The target is a BON domain-containing protein from Bdellovibrio.

Target sequence: MIKRLIIIFSLTLSSVGFAKTAEDQGRNARDTELTRSIREQIVADQNLSMRAKNITIISKNGLVTLKGAVATNQEQSRVEEIAKKSSGTKSVVNQTEVSTNY

Starting antibody Fv, numbered sequentially along each chain: VH: EVQLVESGPALVKPTQTLTLTCSFSGFSLSDGENIESWIRQPPGKALEWLALIMEVEDLYYITYSSSLKTRLTISKDTSKSQVVLTMTNMDPVDTATYYCARILYDPDEDVFMLGLWGRGTLVTVSS VL: QPVLTQPPSASGTPGQRVTISCSGSSSDIGRSIPSWYQQVPGTAPKLLIYGKNKRPSGVPDRFSGSKSATSASLAISGLQSEDEADYYCAAFNEFLGNAFVFGGGTKLTVL

Co-folded model of the target and the binder:
Amino acid sequence: MIKRLIIIFSLTLSSVGFAKTAEDQGRNARDTELTRSIREQIVADQNLSMRAKNITIISKNGLVTLKGAVATNQEQSRVEEIAKKSSGTKSVVNQTEVSTNY
Amino acid sequence: EVQLVESGPALVKPTQTLTLTCSFSGFSLSDGENIESWIRQPPGKALEWLALIMEVEDLYYITYSSSLKTRLTISKDTSKSQVVLTMTNMDPVDTATYYCARILYDPDEDVFMLGLWGRGTLVTVSS
Amino acid sequence: QPVLTQPPSASGTPGQRVTISCSGSSSDIGRSIPSWYQQVPGTAPKLLIYGKNKRPSGVPDRFSGSKSATSASLAISGLQSEDEADYYCAAFNEFLGNAFVFGGGTKLTVL
């Protein structure tokens, strides 16, 4: 979570319960490759905002969790769609929040 | 404390390619300091944004000013703590102070801003 | 093309309150929350205000910002001679290529 666009104050949660953002990421090759594939597709998407390109992506045993800010409801749906269509995804939990600035 | 320092030639001839390097040093909060940008200011004129580069894991995302994109290339070498801008086909109207900056994101306000600036380097384009 | 519009100049006497506006040419850039930068002549710009009304450490609270629909304002209360500088608004446009847009700048003169 912390290593993208999030600056020091986005360190909100390394410690909520035993499941944490970065700590919840599976460390095996399949989970790592799934997270990487989803990130690569999000970064390459020409219609996604810079904030959407920096959302947190957590993959564990095919469960993909998305966290962070997106600019619009359309972006929220788009990042979920990308995650759902990625090879190895079994289910998606979309915890992204739509910006209130627009 | 993070510092940004621009380096490059003070004088460039018309038609030449300008290469500028932004070196960053000092204490870094690593995970939140992954977006660098270039801005220029002709003498006595307004600031003009040129480009940004964002590192996302081992991927790079880059955007350019639409009016200048065919002349600009930005790259980053994180291992050297450097960002490089090249600008082709320089013309006297490109005489300006060139700044590098770091773009910061505040998740509470949900905004991007140019939070850290270098001191700038003057590039004069003259025959 | 999206632009941010500022008055080219502003002035006041010490102790007065001065405001500098920033408005967008389209709804996309106009709804973005700009940040404000102070540039003392001969120096690099520095961040003055970001978000709705956030100040970096070291910026006095007599500097404030506000935002309405497609415009924003920088306010300087208790104007001082050292406030004589150029002021820029800038916003990040997420709808046209993930790019910053600067206003034309406002030269503030303290009389």

Every structure and effect described here comes from a computer model's assessment of the interface, not from measurement.

Trial 1 made the mutation L:Arg31Leu, which was predicted to be harmful (L: marks the binder's light chain and H: its heavy chain; target residues have no prefix). The arginine, in CDR-L1, had packed against Tyr102, whereas leucine only grazed it, perhaps for lack of reach. The pose shifted, and new contacts of H:Asp110 with Asn101 and L:Phe95 with Ala71 and Thr72 did not compensate.

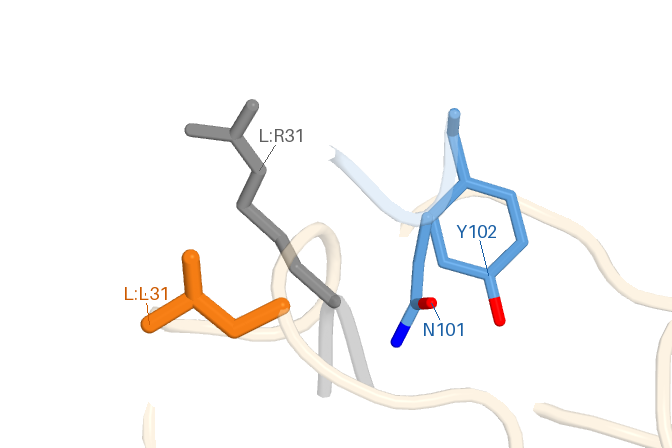
L:Arg31Leu beside Asn101 and Tyr102, with the old side chain in gray, the new one in orange and target residues in blue. These views use one predicted model apiece and draw its polar contacts as dashes; a bond that most other predictions lack is treated as absent in the text.

Trial 2 combined H:Asp31Asn + H:Met54Ala + H:Pro107Leu, and the predicted effect was strongly negative. In CDR-H2, H:Met54 had rested on both Met50 and Asn54, but alanine reached only Met50. H:Leu52 also lost Met50, and H:Asp58 lost its salt bridge to Arg36. Neither of the other mutated positions had a firm contact, so shortening the methionine was a plausible cause, though it was not tested alone.

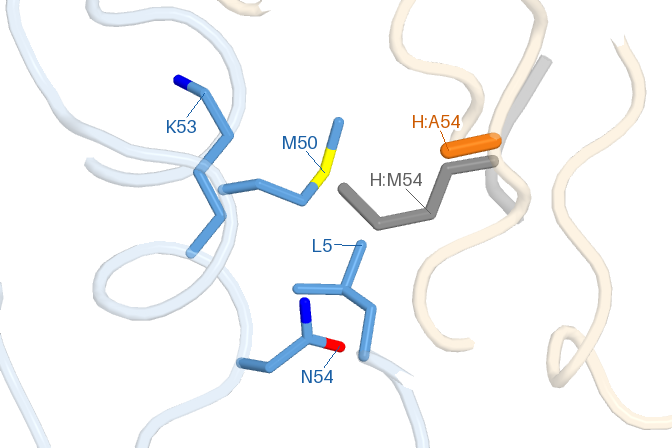
H:Met54Ala with Met50, Lys53 and Asn54.

In trial 3, H:Asp31Glu + H:Asp58Gly + L:Arg31Leu was computed to be unfavorable. Glycine removed the CDR-H2 salt bridge to Arg36, the glutamate found no steady partner, and H:Val56 slipped off Val43. The leucine again made only slight contact with Tyr102, and its earlier showing could have accounted for this result.

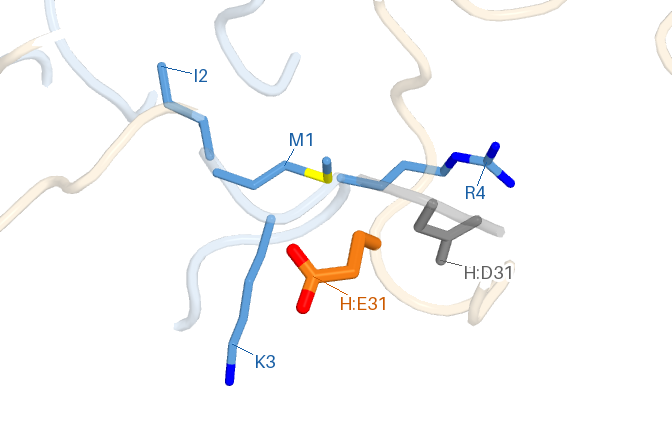
H:Asp31Glu near the target's Met1, Ile2, Lys3 and Arg4.

Trial 4, H:Asp31Glu + H:Asp58Gly + H:Pro107Asn, was predicted to be harmless. The Arg36 salt bridge and the contact between H:Val56 and Val43 disappeared again, while H:Met54 gained Lys53 and the new asparagine merely brushed Ser15. The salt bridge therefore seemed dispensable, and the light-chain mutation became the likelier culprit in trial 3. With no gain, the starting Fv remained the best design so far.

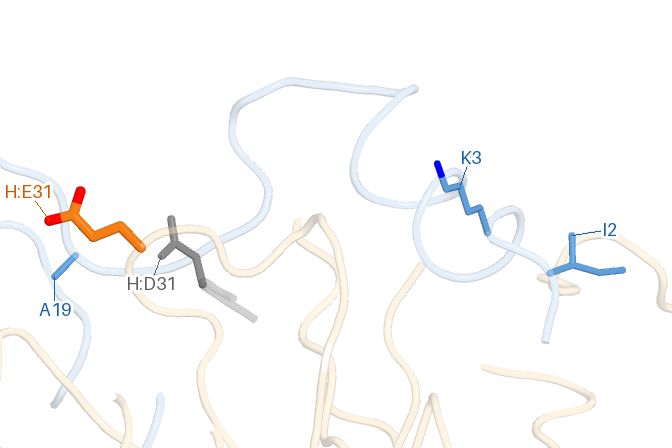
H:Asp31Glu with Ile2, Lys3 and Ala19.

For H:Asp31Ala, in trial 5, the predicted effect was neutral. The CDR-H1 aspartate had only skimmed Lys3, Arg4 and Ile6, and alanine skimmed Leu13 and Ser14 instead. Such faint, changing contacts suggested that this position had no fixed partner. The mutation was not kept.

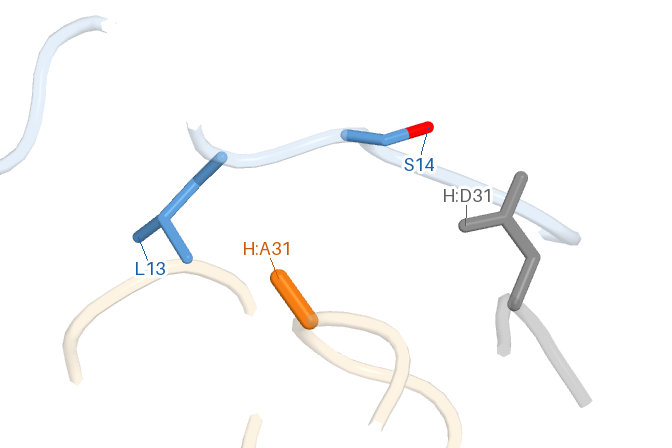
H:Asp31Ala near Leu13 and Ser14, with the old binder laid onto the new pose.

Trial 6 introduced H:Leu29Asp + H:Asn34Ala + H:Phe112Val and was computed to be highly unfavorable. The complex could no longer be modelled reliably, so the new contacts were unknown. H:Phe112, in CDR-H3, had packed against Met50 and Arg51, and valine may have been too small to cover both. H:Asn34 had hardly touched Asn54. H:Leu29 had no steady target contact, but a charge at this usually buried position could have disturbed CDR-H1 itself.

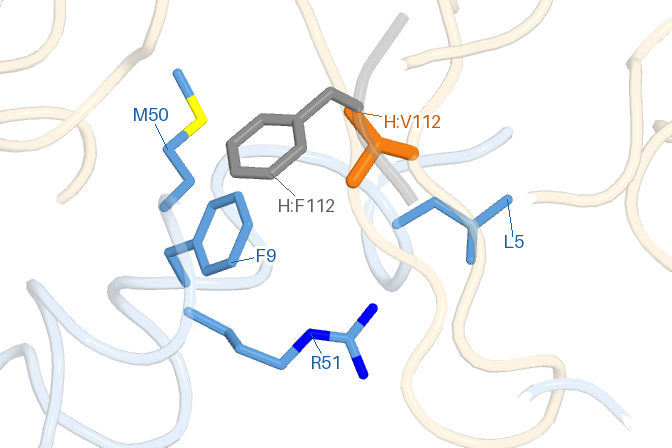
H:Phe112Val with Met50, Arg51, Leu5 and Phe9.

L:Ser32Phe, in trial 7, was predicted to be harmful. Both side chains made only glancing contact with Tyr102, so the added ring bought no real packing. The pose shifted, but the contacts did not explain the decline.

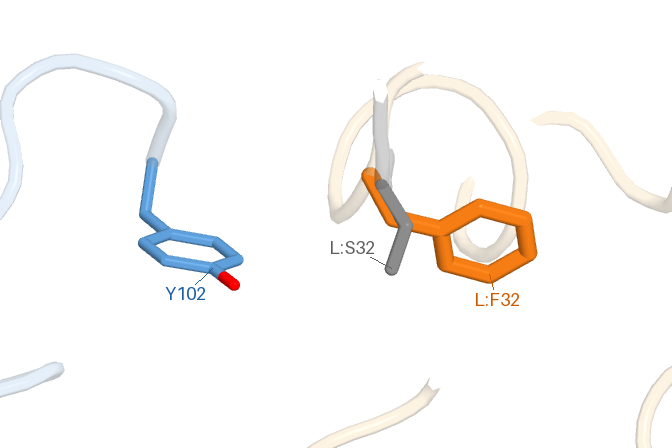
L:Ser32Phe beside Tyr102.

Trial 8 tested H:Leu52Tyr, with a negative predicted effect. Tyrosine packed against Met50 as leucine had, but H:Val56 lost Val43, while H:Met54 gained Lys53 and L:Phe95 gained Thr72. The larger, more polar side chain may have fitted less well against the methionine. The Val43 loss alone was a weak explanation, since trial 4 had tolerated it.

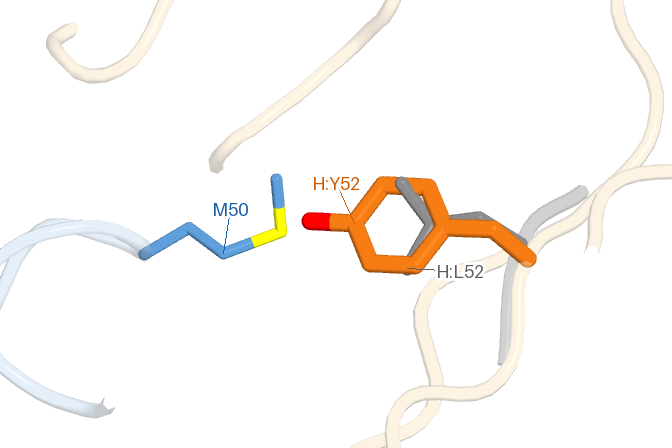
H:Leu52Tyr against Met50.

In trial 9, H:Leu59Ser + H:Phe112Trp + L:Glu94Arg was predicted to be very harmful, and no dependable binding arrangement emerged. H:Leu59 had lain across Arg39, Glu40 and Val43 on a target helix, and H:Phe112 had covered Met50 and Arg51. L:Glu94, in CDR-L3, had formed a salt bridge with Arg51 and hydrogen bonds with Ser49 and Tyr102. Reversing that charge could have caused repulsion, serine offered little packing surface, and tryptophan may have been too bulky. These possibilities could not be separated.

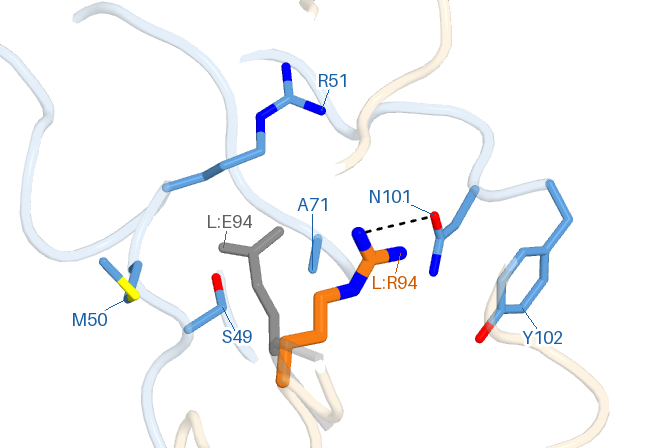
L:Glu94Arg with Ser49, Met50, Arg51, Asn101 and Tyr102.

Trial 10 made the mutation H:Phe112Tyr, which was computed to be favorable. The ring still packed against Met50 and Arg51, and the pose shifted so that H:Asp58 lost its salt bridge to Arg36. Tyrosine adds a polar hydroxyl while retaining the flat ring, which may suit a surface that is part hydrophobic and part charged. No new hydrogen bond appeared, however, so the contacts left the gain unexplained. This became the best design so far, and H:Tyr112 was carried forward.

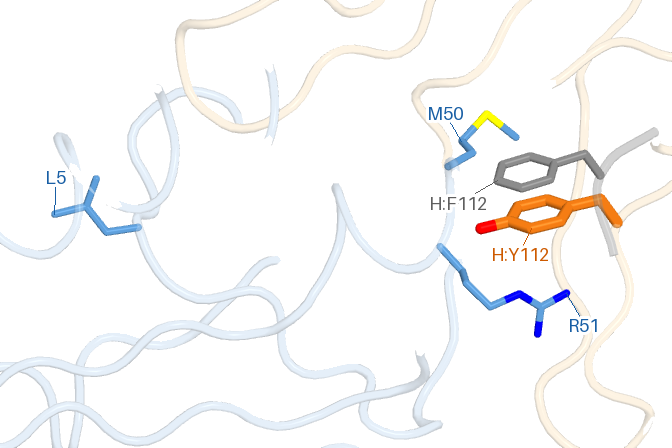
H:Phe112Tyr with Met50, Arg51 and Leu5.

In trial 11, H:Val56Ile was predicted to make little difference. This CDR-H2 residue stayed on Arg39 but exchanged Val43 for Lys53, so the extra carbon seemed to move its packing rather than extend it. The best design so far kept valine.

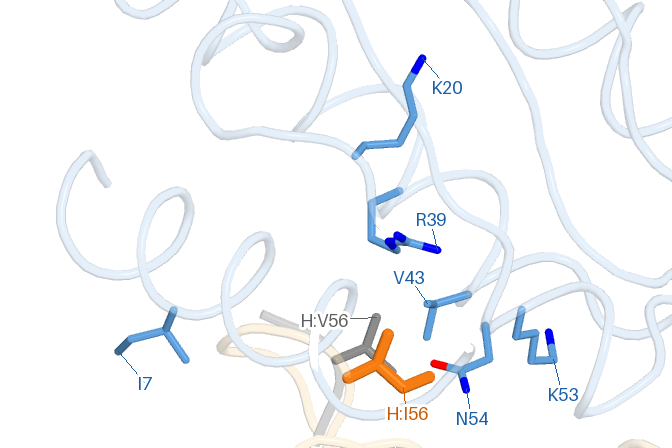
H:Val56Ile among Arg39, Val43, Lys53 and Asn54.

Trial 12 combined H:Asp31Phe + H:Leu52Tyr + H:Tyr61Glu, for a large negative predicted effect. H:Tyr61, in CDR-H2, had packed against Val43, Met50 and Lys53. Glutamate formed a salt bridge with Lys53 but gave up Met50. Elsewhere, H:Leu59 lost Val43, and backbone hydrogen bonds broke between H:Asp110 and Arg51 and between L:Asn98 and Leu48. H:Phe31 had no steady contact, and H:Tyr52, already unfavorable alone, stayed on Met50. Whatever each mutation contributed, the new charge pair did not offset the losses.

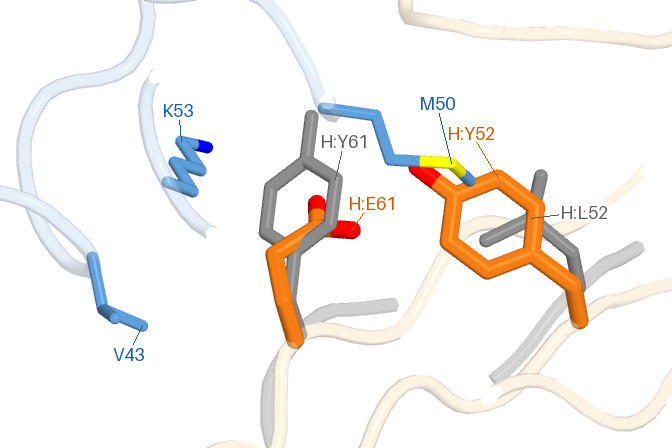
H:Tyr61Glu and H:Leu52Tyr with Val43, Met50 and Lys53.

H:Asp58Arg + H:Tyr61Trp + L:Arg31Met, in trial 13, was computed to be strongly unfavorable. Tryptophan kept Met50 and Lys53 but lost Val43. H:Arg58 found no partner, and L:Met31 gave up the arginine's faint contacts with Asn101 and Tyr102. The same two backbone hydrogen bonds broke as in trial 12, and L:Ile33 left Asn101, although H:Asn34 gained a hydrogen bond to Asn54. Both trials had replaced H:Tyr61, hinting that it helped to seat the binder, but neither isolated it.

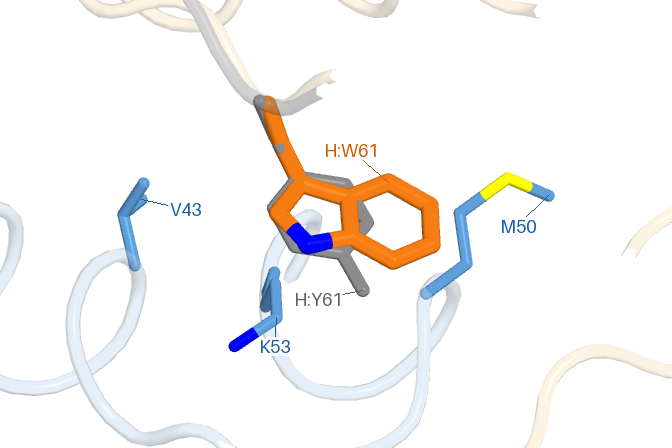
H:Tyr61Trp with Val43, Met50 and Lys53.

Trial 14, H:Asp108Val, was predicted to be harmless. Neither residue made steady contact with the target, so this CDR-H3 position apparently did not need its charge. The mutation was not carried forward.

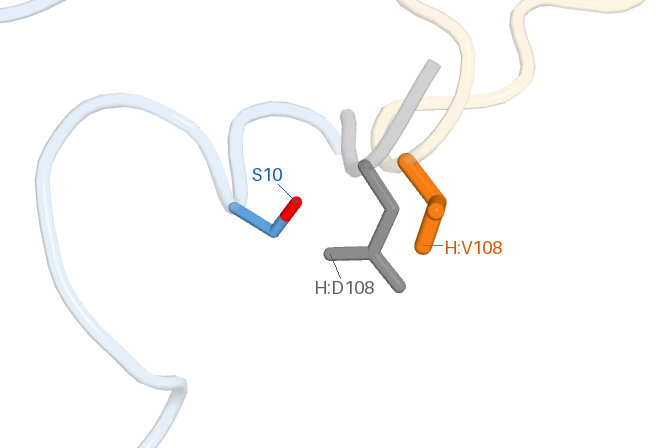
H:Asp108Val with Ser10.

Trial 15 combined H:Val56Ile + H:Leu59Phe + L:Phe92Leu, and the predicted effect was positive. Isoleucine now reached Lys53 while holding both Arg39 and Val43. Phenylalanine kept the leucine's contacts with Arg39, Glu40 and Val43 and added Arg36. Long charged side chains have nonpolar stems, which may explain why a broad ring suited this helix. In CDR-L3, the smaller L:Leu92 still packed against Met50. H:Val56Ile alone had been neutral, so the gain probably required at least one of the other mutations. All three were kept.

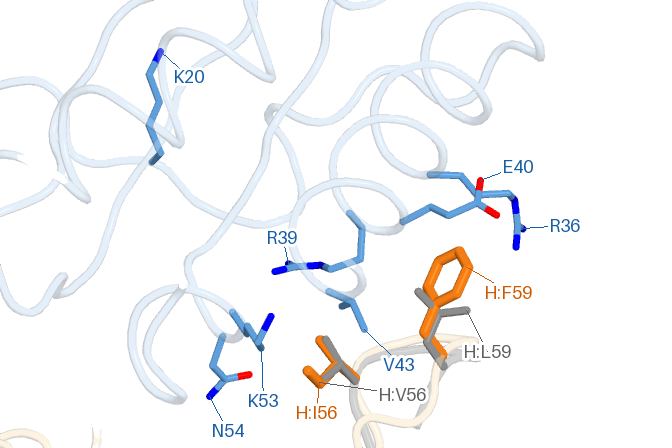
H:Leu59Phe and H:Val56Ile with Arg36, Arg39, Glu40, Val43 and Lys53.

The best design overall carried H:Val56Ile + H:Leu59Phe + H:Phe112Tyr + L:Phe92Leu. It was computed to be more favorable than the starting Fv, with a confidently modelled interface.

Final sequence: VH: EVQLVESGPALVKPTQTLTLTCSFSGFSLSDGENIESWIRQPPGKALEWLALIMEIEDFYYITYSSSLKTRLTISKDTSKSQVVLTMTNMDPVDTATYYCARILYDPDEDVYMLGLWGRGTLVTVSS VL: QPVLTQPPSASGTPGQRVTISCSGSSSDIGRSIPSWYQQVPGTAPKLLIYGKNKRPSGVPDRFSGSKSATSASLAISGLQSEDEADYYCAALNEFLGNAFVFGGGTKLTVL

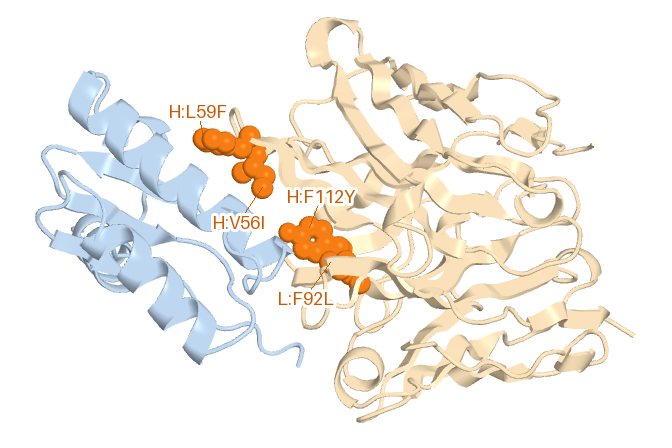
The final complex, with the target in pale blue, the binder in pale orange and the side chains that differ from the start as orange spheres.

For this target, the predictions favored a largely nonpolar surround for Met50, supplied by H:Leu52, H:Met54, H:Tyr112 and L:Leu92, with tyrosine preferred to phenylalanine at H:112. They also favored broad packing over Arg36, Arg39, Glu40, Val43 and Lys53, shared among H:Ile56, H:Phe59 and H:Tyr61. The favored designs all met Arg51 with two acidic residues, H:Asp110 and L:Glu94, and Arg39 with H:Glu57. They also kept hydrogen bonds from L:Asn98 to the backbone of Leu48 and Met50, and from the backbone of H:Glu109 and H:Asp110 to Asn101. By contrast, H:31 and H:108 tolerated small nonpolar residues, and the Arg36 salt bridge from H:Asp58, although present in the final model, appeared optional.

The clearest substitutions to avoid, each predicted to be harmful alone, were tyrosine at H:52, leucine at L:31 and phenylalanine at L:32. On the weaker evidence of combined mutations, the predictions also argued against shrinking H:54 or H:59, replacing H:Tyr61, placing valine or tryptophan at H:112, and putting a positive charge at L:94 opposite Arg51.